The target is a bacterial Sel1 repeat family protein: MSSPEQSGPSTKQWLEALSLADNGDWTEAHELVQAGNDPAAFWIHANLHREEGDHGNAGYWYQRAGQDPREGDLREERDEIRKSLQD

The starting binder is a nanobody, numbered sequentially along its chain: QVQLQESGGGLVQAGGSLRLSCAASGNISSTAIRGWYRQAPGKEREFVAAIRGDGSTKYADSVKGRFTISRDNAKNTVYLQMNSLKPEDTAVYYCASLSSSYWGQGTQVTVSS

The site combines helical target residues, including Trp14, Pro39, Ala40, Trp43 and Ser84, with loop residues such as Pro9, Asp38, Asp68 and the terminal Asp87. In the starting complex, the nanobody's CDR3 lies against target Pro9, Ser10 and the patch around Pro39. CDR2 meets target residues 66 to 68, CDR1 reaches Asp87 and Trp43, and framework side chains also take part. All structures and binding effects here come from computation, and none has been measured.

The first mutant combines S97W and L98I in CDR3, and computed binding goes down. In the parent sequence, Ser97 only grazes target Pro39, while Leu98 rests against target Pro39, Ala40, Trp43 and Ser84. The mutant cannot be placed reliably on the target. The bulk of tryptophan or the branching of isoleucine could be responsible, but the two effects cannot be separated.

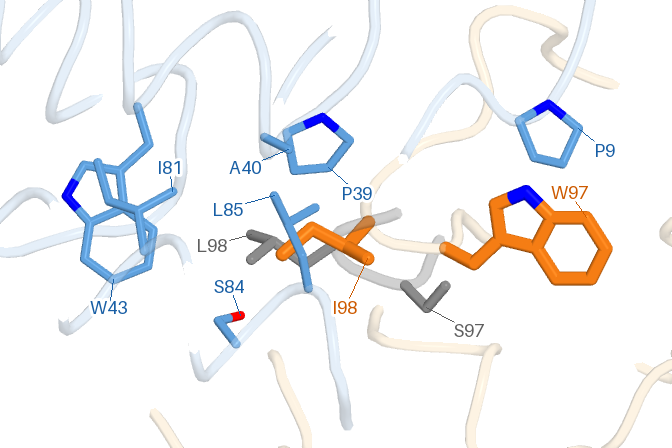
S97W and L98I near target Pro39, Ala40, Trp43 and Ser84, with old side chains in gray, new ones in orange and target residues in blue. The close-ups each come from a single predicted structure, whose polar contacts are dashed; the text counts only contacts that most of the models share.

With S29T in CDR1 and R52L in CDR2, the nanobody is expected to be a weaker binder. Ser29 touches target Asp87, and Arg52 hydrogen bonds to target Gln67, though it sits near the like charge of target Arg70. Leucine removes that charge but cannot make the hydrogen bond. No dependable complex emerges, and either edit may be at fault.

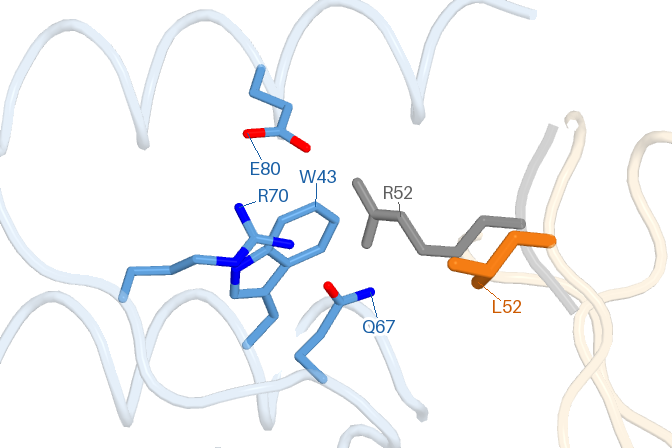
R52L beside target Trp43, Gln67, Arg70 and Glu80.

L98F alone leaves computed binding about level. The ring keeps the leucine's partners and adds target Leu85 and a backbone hydrogen bond with target Ala40, while binder Ser99 gains a hydrogen bond to target Thr11. However, binder Ser101 leaves target Ser10, and binder Trp103 leaves target Pro39. Gains and losses appear to cancel, so the starting design remains the parent sequence.

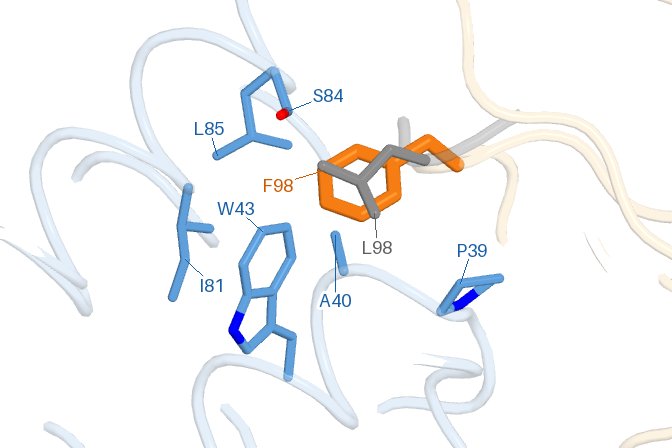
L98F among target Pro39, Ala40, Trp43, Ser84 and Leu85.

When S100V and S101F are made together in CDR3, computed binding goes up. Ser101 touched target Pro9 and Ser10 and hydrogen bonded to the backbone of target Gly8. Phe101 gives up that bond but spreads onto target Thr11, Trp14, Asp38, Ala40 and Leu85, and binder Ser99 now hydrogen bonds to the backbone of target Asp87. Ser100 only brushed target Asp38, and Val100 has no lasting partner. Burial of the ring is a plausible explanation, although the valine could contribute indirectly. Both edits enter the parent sequence.

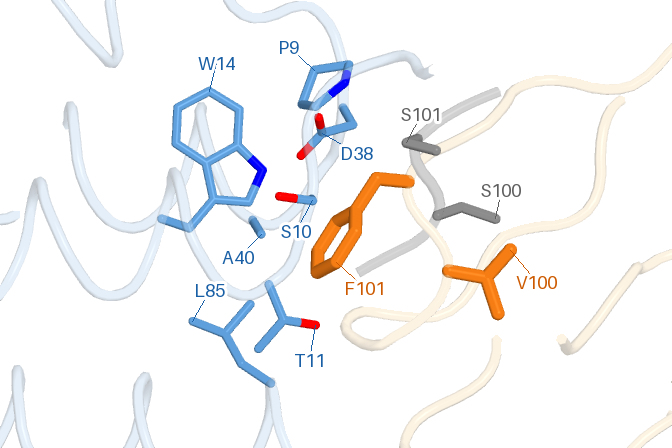
S100V and S101F with target Pro9, Ser10, Thr11, Trp14, Asp38, Ala40 and Leu85.

The CDR1 edit T31Y sends computed binding sharply down. Thr31 makes only glancing contact with target Asp87, yet with tyrosine there is no reliable binding arrangement. So slight a contact does not explain the loss; the ring may crowd or reshape the loop.

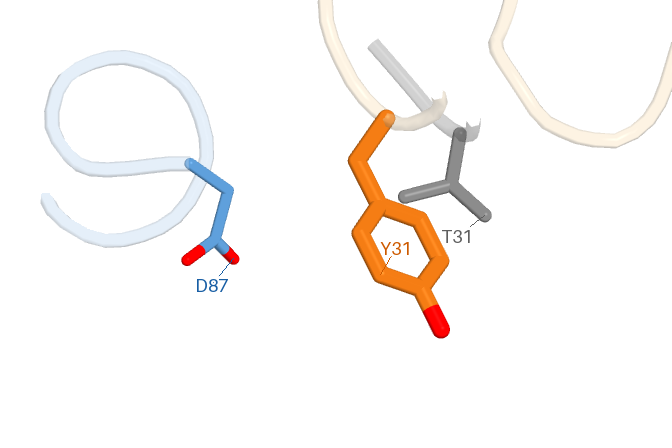
T31Y next to target Asp87.

K58E, in CDR2, is expected to make a much weaker binder. Lys58 lies along target Gly66 and Gln67 and forms a salt bridge with target Asp68. Glutamate would turn that attraction into repulsion, which probably explains why the mutant finds no convincing position on the target.

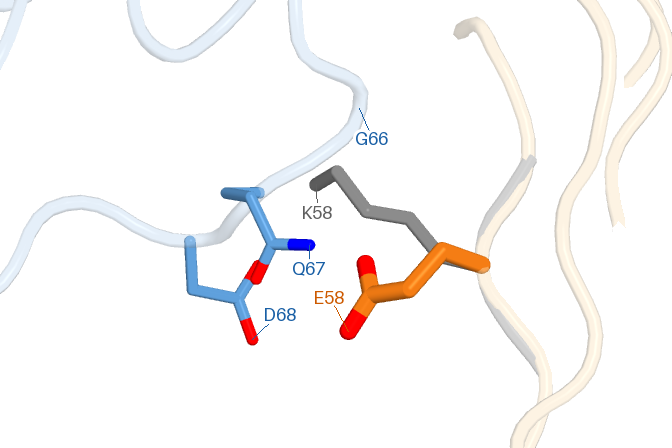
K58E laid onto the parent complex, by target Gly66, Gln67 and Asp68.

Computed binding goes down with F101Y. Of the broad surface that Phe101 covers, Tyr101 retains only target Ser10. The edit adds just a hydroxyl, suggesting that this spot lacks either the room or a hydrogen-bonding partner for a polar tip on the ring.

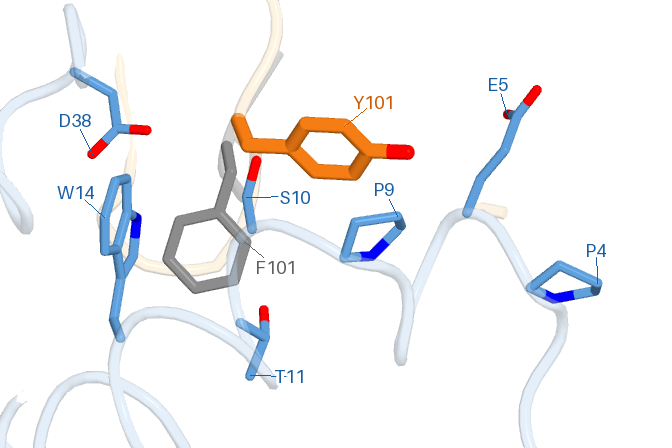
F101Y with target Pro9, Ser10, Thr11, Trp14 and Asp38.

The A32F mutant, changed in CDR1, is expected to be a weaker binder. Phenylalanine touches target Asp87 just as alanine does, but binder Ser29 and Ser99 lose their hold on that residue. Framework Tyr37 also loses a hydrogen bond to the backbone of target Ala65. The larger side chain seems to displace its neighbours without finding a new partner.

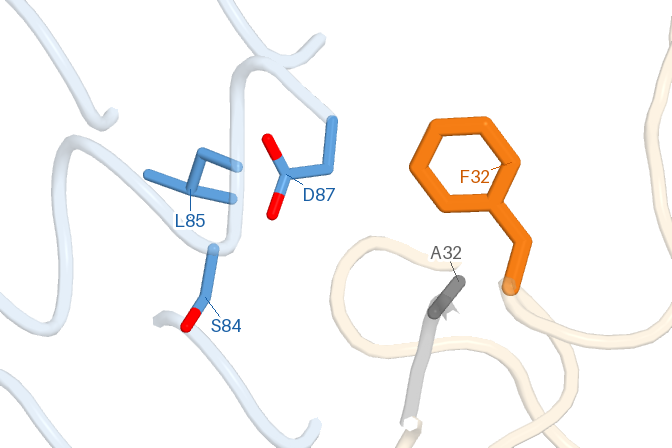
A32F near target Ser84, Leu85 and Asp87.

With S99D in CDR3, computed binding goes down steeply. The serine hydrogen bonds to the backbone of target Asp87, whereas the aspartate mutant yields no trustworthy complex. Bringing a negative charge up to this acidic chain end is a likely cause.

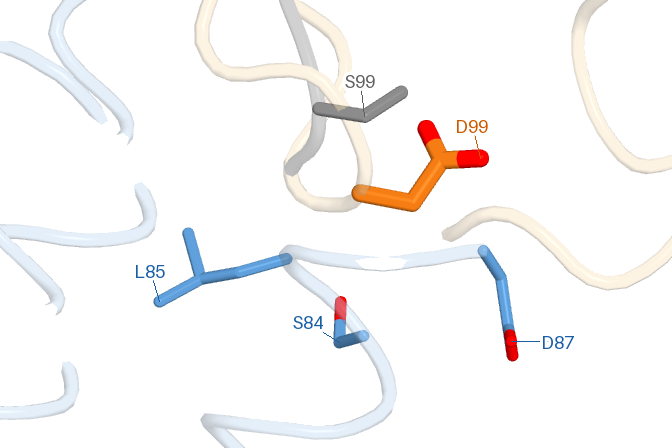
S99D near target Ser84, Leu85 and Asp87.

L98F is now made in the parent sequence carrying Val100 and Phe101, and computed binding goes up. Phe98 meets the same target residues as leucine: Pro39, Ala40, Trp43 and Ser84. Binder Ser99 loses its hydrogen bond to target Asp87, and binder Trp103 slips off target Asp38, so the contacts alone do not account for the gain. The ring may fill the patch more snugly in this version of CDR3. The edit is kept, and its earlier neutral result shows how much neighbouring residues can matter.

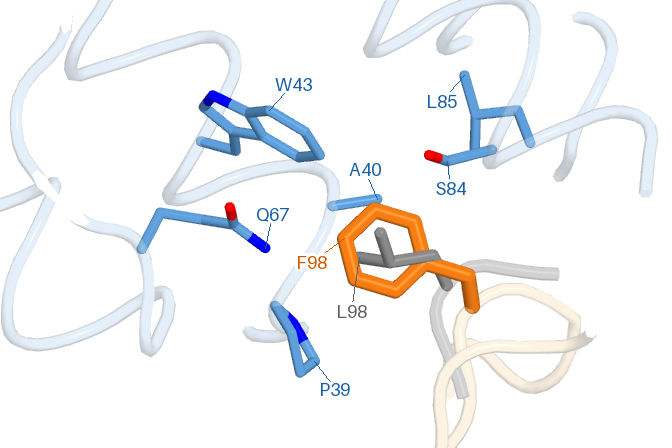
L98F among target Pro39, Ala40, Trp43, Gln67, Ser84 and Leu85.

S29P is expected to give a far weaker binder. In the current parent sequence, Ser29 hydrogen bonds to target Asp87, which the proline scarcely reaches. Proline has neither a hydroxyl nor a backbone NH to donate, and its rigidity may also bend CDR1 away.

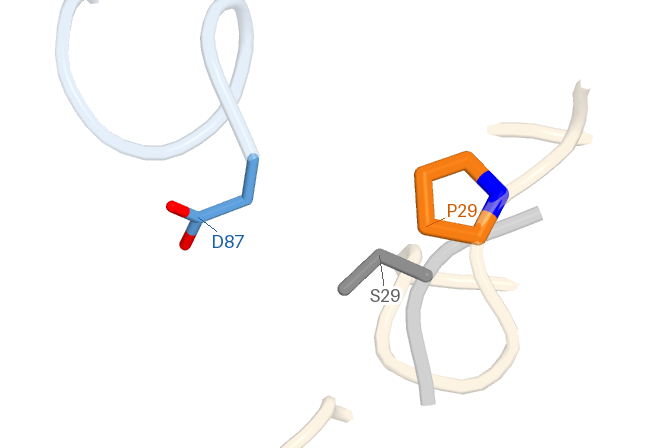
S29P next to target Asp87.

With F101L, computed binding goes up by a wide margin. Leucine keeps target Pro9, Ser10, Trp14 and Asp38 but lets go of Thr11 and Leu85, and binder Trp103 stops resting on target Asn37. In return, binder Ser29 gains a backbone hydrogen bond with target Asp87, and binder Ala32 settles against the same residue. Binder Arg52 trades its proximity to target Arg70 for a salt bridge with target Asp68. A smaller nonpolar side chain may let the whole nanobody seat better, even while touching less itself. Leu101 joins the parent sequence.

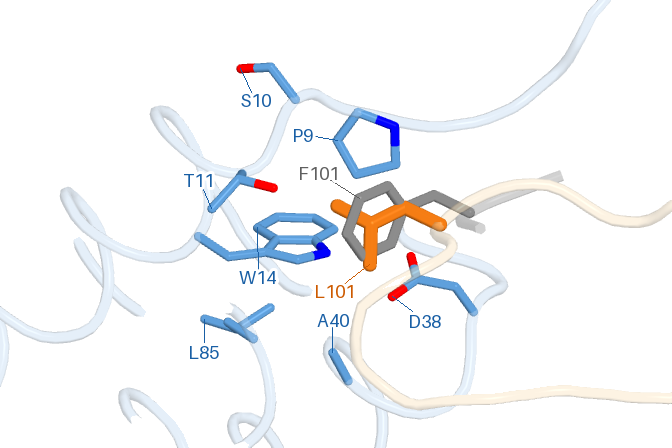
F101L with target Pro9, Ser10, Thr11, Trp14, Asp38 and Leu85.

Y102T, in CDR3, leaves computed binding essentially unchanged. Neither tyrosine nor threonine engages the target persistently, which fits a position outside the working interface. The parent sequence keeps Tyr102.

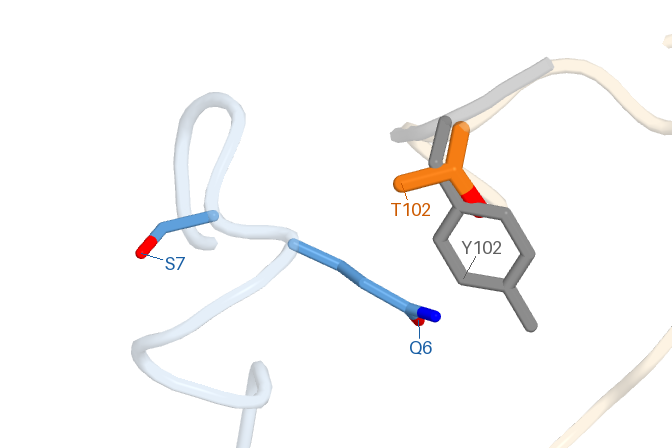
Y102T near target Gln6 and Ser7.

The CDR1 edit I28N drives computed binding far down. Ile28 only skims target Asp87, and Asn28 makes no stable contact. The larger changes are elsewhere: binder Ser29 loses its backbone hydrogen bond with target Asp87, binder Ala32 leaves that residue, and the salt bridge from binder Arg52 to target Asp68 breaks. The nonpolar isoleucine may support the loop's shape.

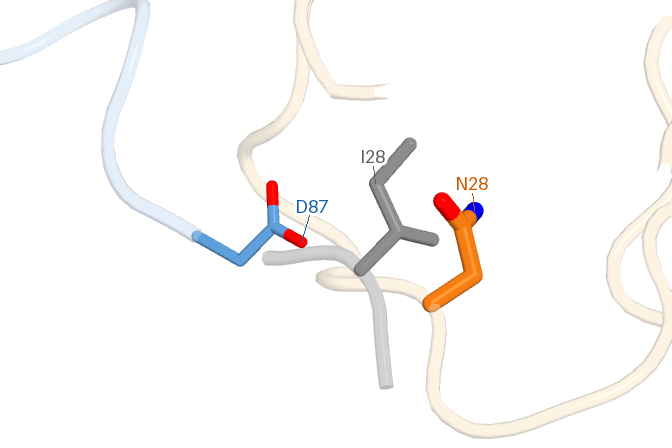
I28N next to target Asp87.

Reverting position 98 with F98L is expected to make a much weaker binder. Leucine still meets target Pro39, Ala40, Trp43 and Ser84 but misses Gln67, which the ring reaches in this parent sequence. Binder Ala32 also loses target Asp87. The ring's extra reach thus appears valuable alongside Leu101.

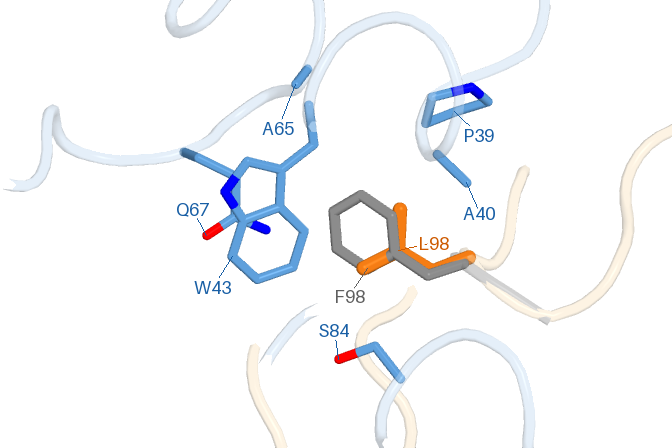
F98L among target Pro39, Ala40, Trp43, Gln67 and Ser84.

S99W takes computed binding down heavily. Ser99 now nestles against target Leu85 and Asp87, and the tryptophan mutant has no well-defined placement. Together with the aspartate result, this suggests a tight space suited to a small, uncharged residue.

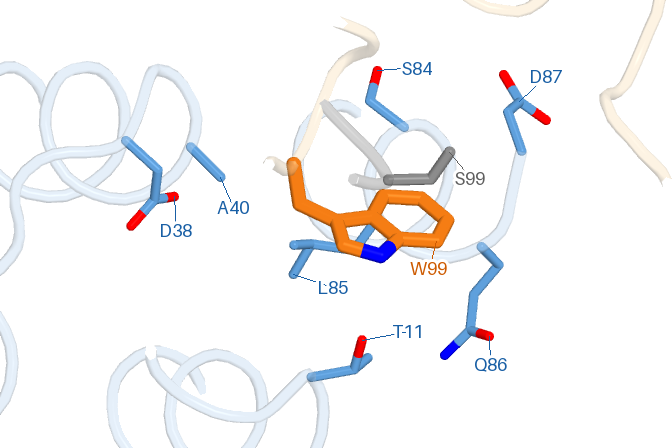
S99W laid onto the parent complex, near target Ser84, Leu85, Gln86 and Asp87.

The best design overall carries L98F, S100V and S101L. It is expected to be a far stronger binder than the starting nanobody, and its interface is modelled with confidence.

Its sequence is: QVQLQESGGGLVQAGGSLRLSCAASGNISSTAIRGWYRQAPGKEREFVAAIRGDGSTKYADSVKGRFTISRDNAKNTVYLQMNSLKPEDTAVYYCASFSVLYWGQGTQVTVSS

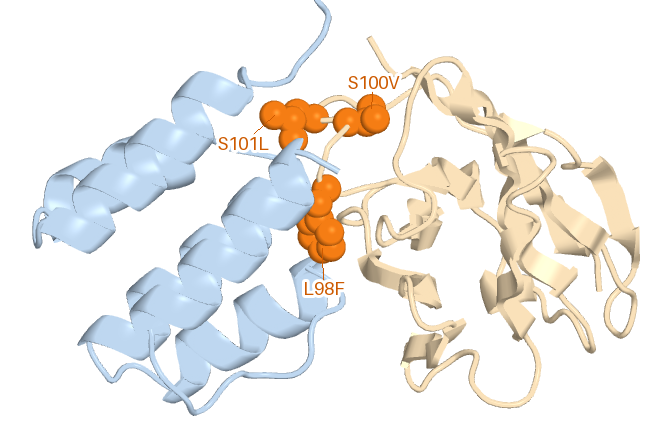
The whole final complex, with the target in pale blue, the binder in pale orange and side chains that differ from the start as orange spheres.

The predictions favor a binder with two nonpolar anchors in CDR3: phenylalanine at 98, against target Pro39, Ala40 and Trp43, and leucine at 101, against target Pro9 and Trp14. At 101, leucine is preferred to phenylalanine, and phenylalanine to tyrosine. Val100 is never tested alone, and position 102 tolerates threonine. Around target Asp87, the predictions favor small, uncharged binder residues, namely Ser29, Thr31, Ala32 and Ser99, with nonpolar Ile28 nearby. Target Asp68 is matched by the positive charges of binder Lys58 and Arg52.

The framework completes the modelled interface, though no edit probes it. Binder Tyr37 and Trp103 lie against target Pro39, Phe47 covers target Gly66, and Glu44 forms a salt bridge with target Arg64. The predictions argue against large rings at binder positions 31, 32 and 99, acids at 58 and 99, proline at 29 and asparagine at 28.